Biochemist: The target is the organomercurial lyase MerB from Staphylococcus aureus, possibly just one domain of it, and the binder is an 87-residue minibinder.

Target sequence: MCIRGRGWLFRPLLKMLAEGDPVPVEDIAAETGKPVEEVKQVLQTLPSVELDEQGRVVGYGLTLVPTPHRFEVDGKQLYAWCALDTLMFPALIGRTVHIASPCHGTGKSVRLTVEPDRVVSVEPSTAVVSIVTPDEMASVRSAFCN

Starting binder: QTADEVAELIFRRLENGDKPLGSLGRIHYPASAESAPPGEPNVAFVPADSLVRLFKRAIDDIERASPSSAGRVFEDFVRDFLRLLRQ

Here is the predicted structure of the unmutated complex.
Amino acid sequence: MCIRGRGWLFRPLLKMLAEGDPVPVEDIAAETGKPVEEVKQVLQTLPSVELDEQGRVVGYGLTLVPTPHRFEVDGKQLYAWCALDTLMFPALIGRTVHIASPCHGTGKSVRLTVEPDRVVSVEPSTAVVSIVTPDEMASVRSAFCN
Amino acid sequence: QTADEVAELIFRRLENGDKPLGSLGRIHYPASAESAPPGEPNVAFVPADSLVRLFKRAIDDIERASPSSAGRVFEDFVRDFLRLLRQ
């Protein structure tokens, strides 16, 4: 399964979701310049895309559906599917965000303020990100390419 | 457009990192490194700022890349990411 040929969707969709409202397919079509039918077909290929009863997009990585990973932008409370998404999305949408996630080990809240190009603050200041890595470099490269 | 393709590829790998198979990332904001879960093999602890800067650089590089150089930019991101994990 190849994701090529739909690279026009991801970043615009994230930006529209960041406005805090469900995103109609028609708005995606208008923003991207694609026919509505093509947008519908591509959305059907996205793993785990979240739709409401009206067929509007409510989540794809960045989501209106509550998760433990809180993602606040321009006073609007959104969420992320995973915590690493919260660190990647500010650069993609070009906006400063306030993040709150539970510490995996302790359950205590960790809060961050993140600009597109840097972390402004971490609370508590000793918090770090833990990443489980594969045993070999070849395995990691393959996982990124797959 | 090419940048959007690479950004989505990175996102899909990060999303899969919350799954058991081939997981690259589990968010773990410990108050100290001593509270890290025991028995986790090959766990790296990195500052959030380092990750944000890495992601920003990758996105910017892809936006400047020609279609012929986009693969090199992605490979550079993978190398830099792995280097960060080995610190």
């Amino acid at each position: 399964m190849c994701i090529r040929g739909r690279g026009w969707l991801f970043r615009p969709l994230l930006k529209m979701l960041a406005e805090g409202d469900p995103v109609p397919v028609e708005d995606i079509a208008a923003e991207t310049g694609k026919p509505v039918e093509e947008v519908k077909q591509v959305l059907q290929t996205l793993p785990s895309v979240e739709l409401d009863e009206q067929g509007r997009v409510v989540g794809y990585g960045l989501t209106l559906v509550p998760t433990p990973h809180r993602f606040e932008v321009d006073g609007k409370q959104l969420y992320a599917w995973c915590a690493l998404d919260t660190l990647m999305f500010p650069a993609l949408i070009g906006r400063t965000v306030h993040i709150a996630s539970p510490c995996h080990g302790t359950g205590k809240s960790v809060r961050l303020t993140v600009e597109p190009d840097r972390v402004v603050s971490v609370e508590p200041s000793t918090a770090v990100v833990s990443i489980v890595t594969p045993d070999e470099m070849a395995s990691v490269r393959s996982a990124f390419c797959n | 457009q090419t940048a959007d393709e690479v950004a989505e590829l990175i996102f899909r790998r990060l999303e899969n990192g919350d799954k058991p198979l081939g997981s690259l990332g589990r968010i773990h904001y410990p108050a100290s490194a001593e509270s890290a879960p025991p028995g986790e093999p090959n766990v790296a602890f990195v500052p959030a700022d380092s990750l944000v800067r890495l992601f920003k650089r990758a996105i910017d590089d892809i936006e400047r890349a020609s279609p012929s150089s986009a693969g090199r930019v992605f490979e550079d991101f993978v190398r830099d990411f792995l280097r960060l994990l080995r610190q």

What does the site look like?

Structural biologist: It combines a largely hydrophobic helical surface, which meets the binder's helices, with a strand that pairs with the binder's strands. All the structures and outcomes we discuss are computed predictions, and none is a measurement.

Biochemist: Each step builds on the incumbent, the best design so far. What's Arg26Ser+Glu40Gln likely to do to binding? Arg26, in the binder's first strand, rests on target His104, and loop residue Glu40 grazes target Val132.

Structural biologist: Likely nothing, so the starting design stays. Ser26 only brushes target Ser130, and Gln40 has no steady partner. Neither original side chain seems essential.

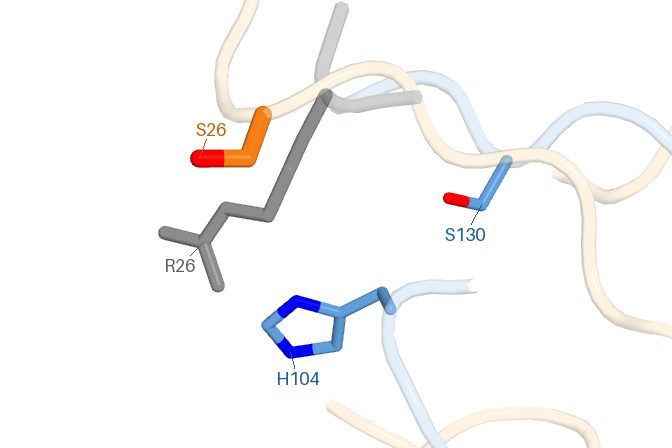
Arg26Ser with target His104 and Ser130, showing the old side chain in gray, the new one in orange and target residues in blue. These views use one predicted model apiece and draw its polar contacts as dashes; some don't hold up in repeat predictions, and the text doesn't count them.

Biochemist: Val43, in the second strand, lies against target Ser130. Is the Val43Ile variant a poorer binder than the incumbent?

Structural biologist: No, it is predicted to be equivalent, and ties are not carried forward. Ile43 meets the same serine, so its extra methyl group apparently adds little.

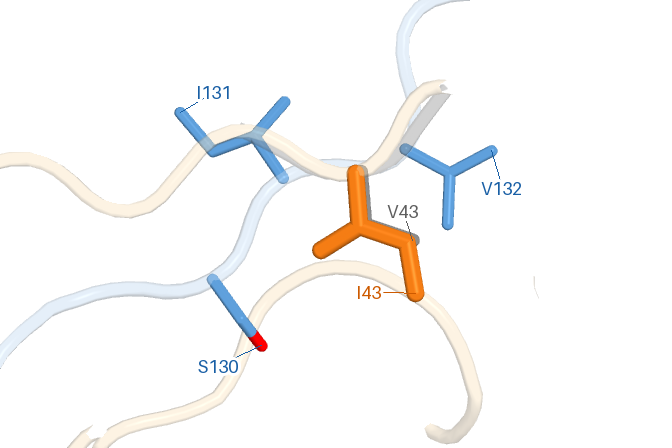
Val43Ile with target Ser130, Ile131 and Val132.

Biochemist: Loop residue Gly22 has no consistent target contact. Would you expect Gly22Asp to loosen the binder's hold?

Structural biologist: No, the modelled hold is unchanged. Asp22 reaches target Cys82, and binder Leu24, Arg26 and His28 gain hydrogen bonds to the target. The contacts don't explain why no benefit follows.

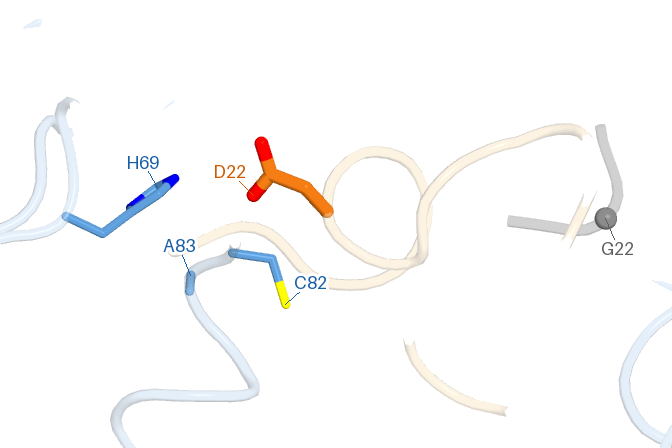
Gly22Asp with target His69, Cys82 and Ala83, the old binder overlaid on the new pose.

Biochemist: Would Asn42Asp+Ile59Arg likely compromise the hold? Loop residue Asn42 hydrogen-bonds to target Thr133 and Asp135, while Ile59, in the second helix, touches target Ala91 and Leu92.

Structural biologist: Unlikely; it probably stays the same. Asp42 keeps only a backbone bond to target Thr133. Arg59 retains both neighbors and bonds to the backbone of target Ala91, but approaches the positive target Arg11. Gains and costs may cancel.

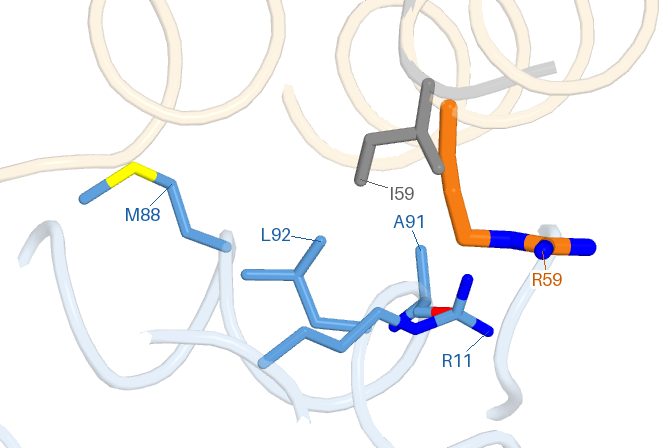
Ile59Arg with target Arg11, Met88, Ala91 and Leu92.

Biochemist: Ala7, in the first helix, sits against target Phe10, and loop residue Ser35 skims target Gly105 and Thr106. In deciding what to keep, should we expect Ala7Gly+Ser35Arg to bind worse than the incumbent?

Structural biologist: No, the prediction is about the same. Gly7 just grazes target Phe10 and Leu92, and Arg35 finds no lasting partner. The alanine's small contact looks dispensable.

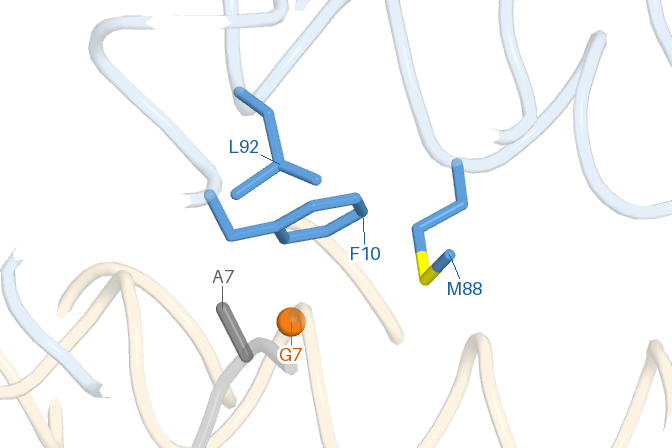
Ala7Gly with target Phe10, Met88 and Leu92.

Biochemist: What's Glu40Met likely to do to binding, given the glutamate's faint contact with target Val132?

Structural biologist: Likely nothing. Met40 doesn't settle on the target, and a hydrophobic side chain presumably offers little without a surface to cover.

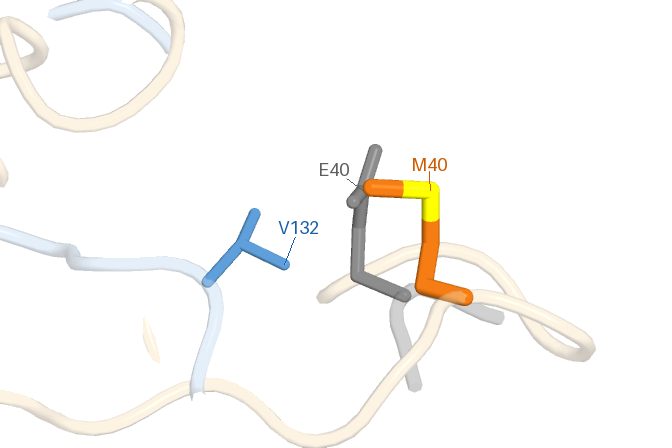
Glu40Met with target Val132.

Biochemist: Is Ala7Phe+Arg12Trp a poorer binder than the incumbent? Ala7 touches target Phe10, and Arg12, on the same helix, lies near the like charge of target Arg6.

Structural biologist: No, it is computed to be equivalent. Phe7 leans on target Leu92 instead, while Trp12 merely skims target Arg6, Leu46 and Tyr60. The like-charge pairing disappears, but the rings may bury too little to help.

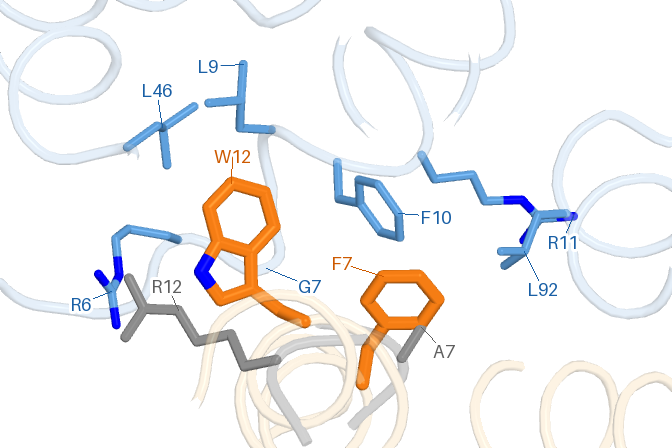
Ala7Phe+Arg12Trp with target residues including Arg6, Phe10, Leu46 and Leu92, the old binder overlaid on the new pose.

Biochemist: Phe81, in the third helix, rests on target Ile131. Would you expect Phe81Arg to loosen the hold?

Structural biologist: Yes, the predicted hold loosens, so the incumbent stays. Arg81 has no stable target contact, the pose shifts, and binder Asp4, Glu5 and Glu8 lose contacts with target Gly7 or Phe10. A charge at this hydrophobic spot probably disturbs how the whole binder sits.

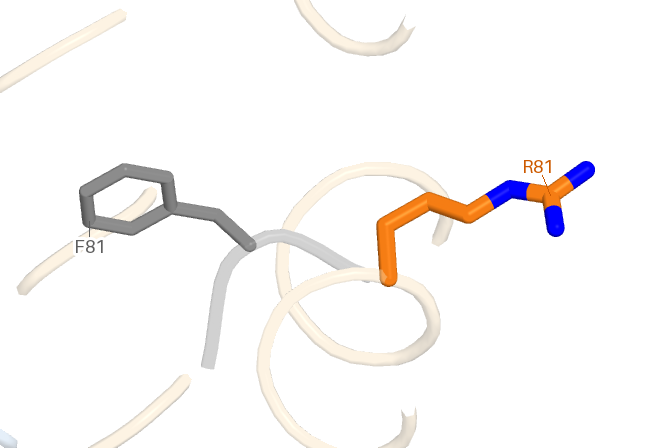
Phe81Arg, the old binder overlaid on the new pose, with no target residue near enough to draw.

Biochemist: Pro30, in the first strand, touches target Val128. Would Pro30Ile likely compromise the hold?

Structural biologist: Unlikely; the hold is predicted to tighten, and this becomes the incumbent. Ile30 contacts target Cys103, Val128 and Ser130 and makes a backbone hydrogen bond with that valine. New backbone bonds also join binder Arg26 to target Val132 and binder Tyr29 to target His104. Proline lacks an amide hydrogen, whereas isoleucine has one and favors strands, so better strand pairing is the likely reason.

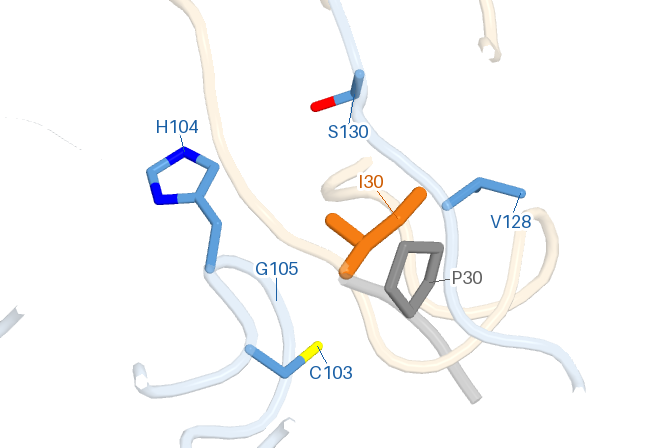
Pro30Ile with target Cys103, His104, Gly105, Val128 and Ser130.

Biochemist: Should Ser23Thr+Val43Ile bind worse than this new incumbent? Loop residue Ser23 lightly touches target Pro134, Ser139 and Ala143, and Val43 now only grazes target Ser130, Ile131 and Val132.

Structural biologist: No, I expect about the same. Thr23 brushes target Ala143, and Ile43 sits more fully against target Ser130 and Val132. Again, valine and isoleucine seem interchangeable here.

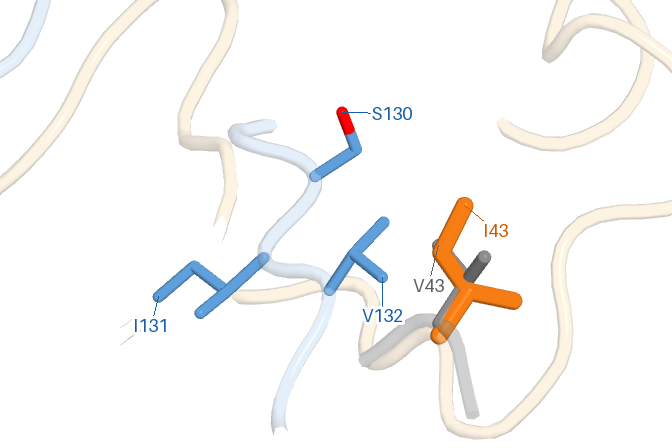
Val43Ile with target Ser130, Ile131 and Val132.

Biochemist: Val46, in the second strand, pairs its backbone with target Val129. What's Val46Leu likely to do to binding?

Structural biologist: Likely nothing. Leu46 keeps that bond and adds contact with target Ile131. The backbone pairing, which either residue supplies, may be what matters.

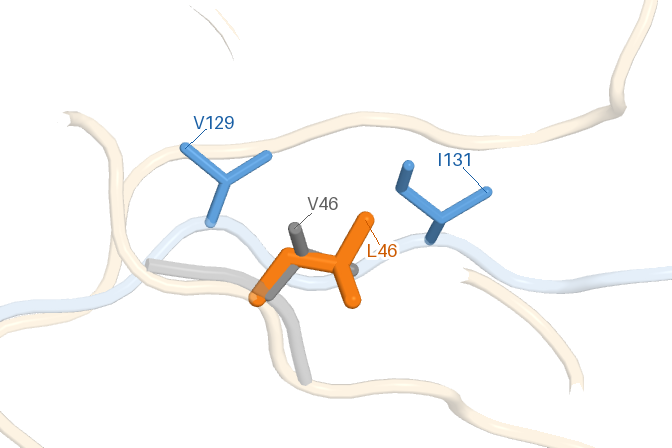
Val46Leu with target Val129 and Ile131.

Biochemist: Ala7 still rests on target Phe10. Is the Ala7Gly variant a poorer binder than the incumbent?

Structural biologist: No, it is modelled as equivalent. Gly7 hardly reaches target Phe10 and Leu92, and binder Arg13 loses hydrogen bonds to target Phe144 and Asn146. With the mutation isolated, the methyl group again appears unnecessary.

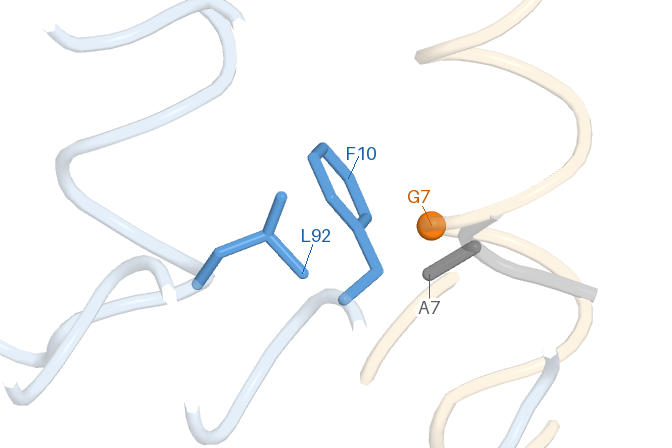
Ala7Gly with target Phe10 and Leu92.

Biochemist: Would you expect Glu8Met+Val46Leu to loosen the hold? Glu8, in the first helix, forms a salt bridge with target Arg6 and touches target Phe10; Val46 pairs with target Val129.

Structural biologist: No, the predicted hold is unchanged. Met8 gives up the salt bridge and lies against target Ile3 and Phe10, while Leu46 behaves as before. Binder Glu75 gains a salt bridge to target Arg141, so the new contacts may offset the loss.

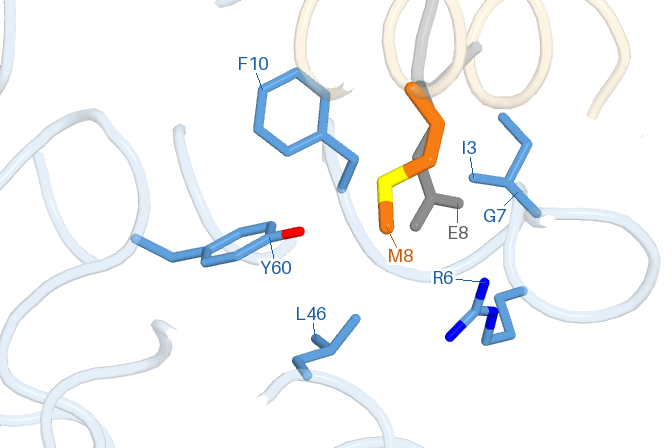
Glu8Met with target residues including Ile3, Arg6 and Phe10.

Biochemist: Would Ala7Leu, replacing the small side chain against target Phe10, likely compromise the hold?

Structural biologist: Unlikely; it probably stays the same. Leu7 contacts target Leu92, as phenylalanine does. The position seems to accept a range of sizes without rewarding any.

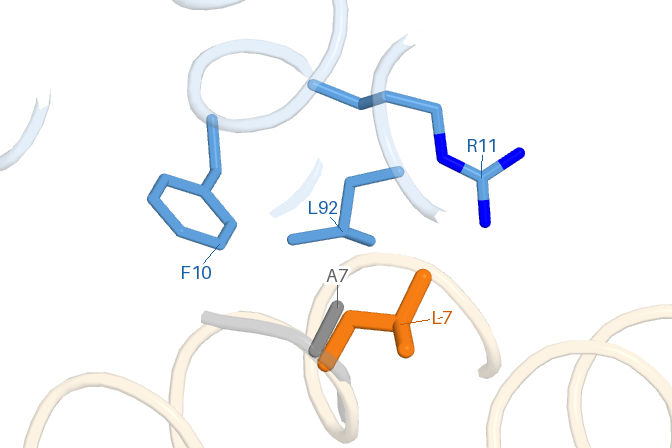
Ala7Leu with target Phe10, Arg11 and Leu92.

Biochemist: The binder's terminal Gln1 skims target Gly7, and Phe55, in the second helix, lies on target Leu84, Leu87 and Met88. Should Gln1Asn+Phe55Trp bind worse than the incumbent?

Structural biologist: No, about the same in the prediction. Asn1 has no steady partner. Trp55 contacts target Met88 and Leu92 and hydrogen-bonds to the methionine's backbone, while binder Phe11 loses contact with target Trp81 and Met88. It looks like an even trade.

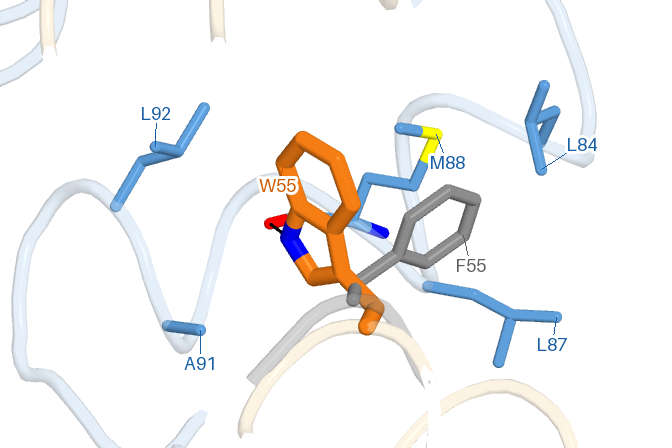
Phe55Trp with target Leu84, Leu87, Met88, Ala91 and Leu92.

Biochemist: What's Glu5Asp+Arg13Phe likely to do to binding? Both sit in the first helix. Glu5 touches target Ile3 and Gly7, and Arg13 hydrogen-bonds to the backbone of target Phe144, Cys145 and Asn146.

Structural biologist: Likely enhance it, and the pair joins the incumbent. Asp5 hydrogen-bonds to the backbone of target Gly7, and Phe13 rests against target Phe144. Binder Phe81 also reaches target Leu84, and binder Arg12 no longer crowds target Arg6. Aromatic packing may outweigh the arginine's lost bonds, or the shorter acid may fit better; neither mutation can be credited alone.

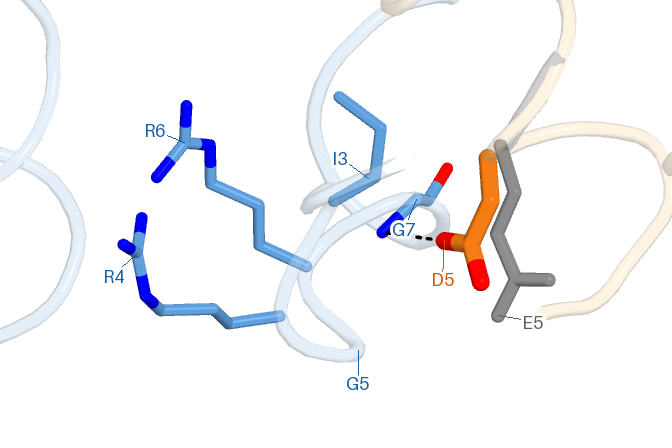
Glu5Asp with target Ile3, Arg4, Gly5, Arg6 and Gly7.

Biochemist: Ser35 now brushes target Cys103, Gly105 and Thr106. Is the Ser35Gly variant a poorer binder than the incumbent?

Structural biologist: No, it is predicted to be equivalent. Gly35 makes no persistent contact, like arginine there, which suggests this loop side chain contributes little.

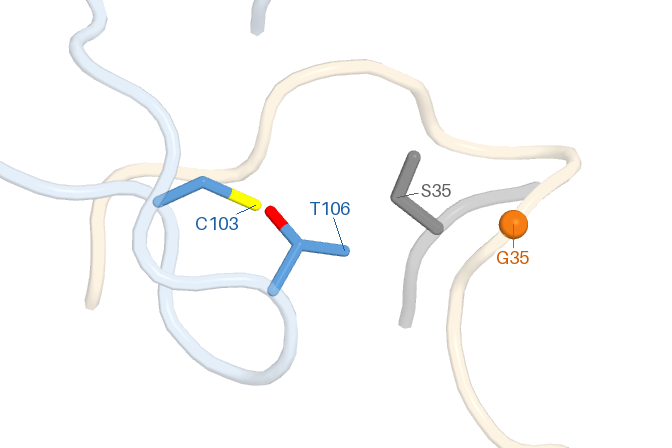
Ser35Gly with target Cys103 and Thr106.

Biochemist: Which design comes out best overall?

Structural biologist: The one carrying Glu5Asp+Arg13Phe+Pro30Ile. It is predicted to bind far better than the start, with a confidently modelled interface.

Final binder: QTADDVAELIFRFLENGDKPLGSLGRIHYIASAESAPPGEPNVAFVPADSLVRLFKRAIDDIERASPSSAGRVFEDFVRDFLRLLRQ

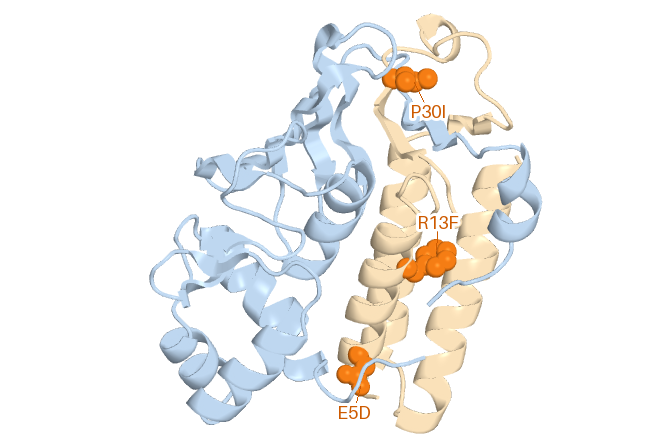
The final complex, with the target pale blue, the binder pale orange and the side chains changed by Glu5Asp+Arg13Phe+Pro30Ile as orange spheres.

Biochemist: So what does this target want from a binder?

Structural biologist: The predictions favor extensive backbone pairing along target Val128 to Val132, supplied by binder positions 26, 28, 30, 44 and 46. Position 30 does better with isoleucine, a strand former with a free amide hydrogen, than with proline.

They also favor hydrophobic coverage around that pairing. Binder Phe81 covers target Leu84 and Ile131, and binder Leu51, Val52 and Phe55 surround target Leu87. Binder Phe11 nestles among target Phe10, Tyr60, Trp81 and Met88, and binder Tyr29 among target Leu87, Ile99 and Val110, though neither is tested by mutation. In the first helix, a short acid at 5 and an aromatic ring at 13 are favored together.

The substitutions at binder positions 7, 35, 40, 43 and 46 bring no predicted gain, even when they add contacts. What the predictions argue against is a proline that interrupts the strand pairing, or an arginine in place of the hydrophobic ring at 81.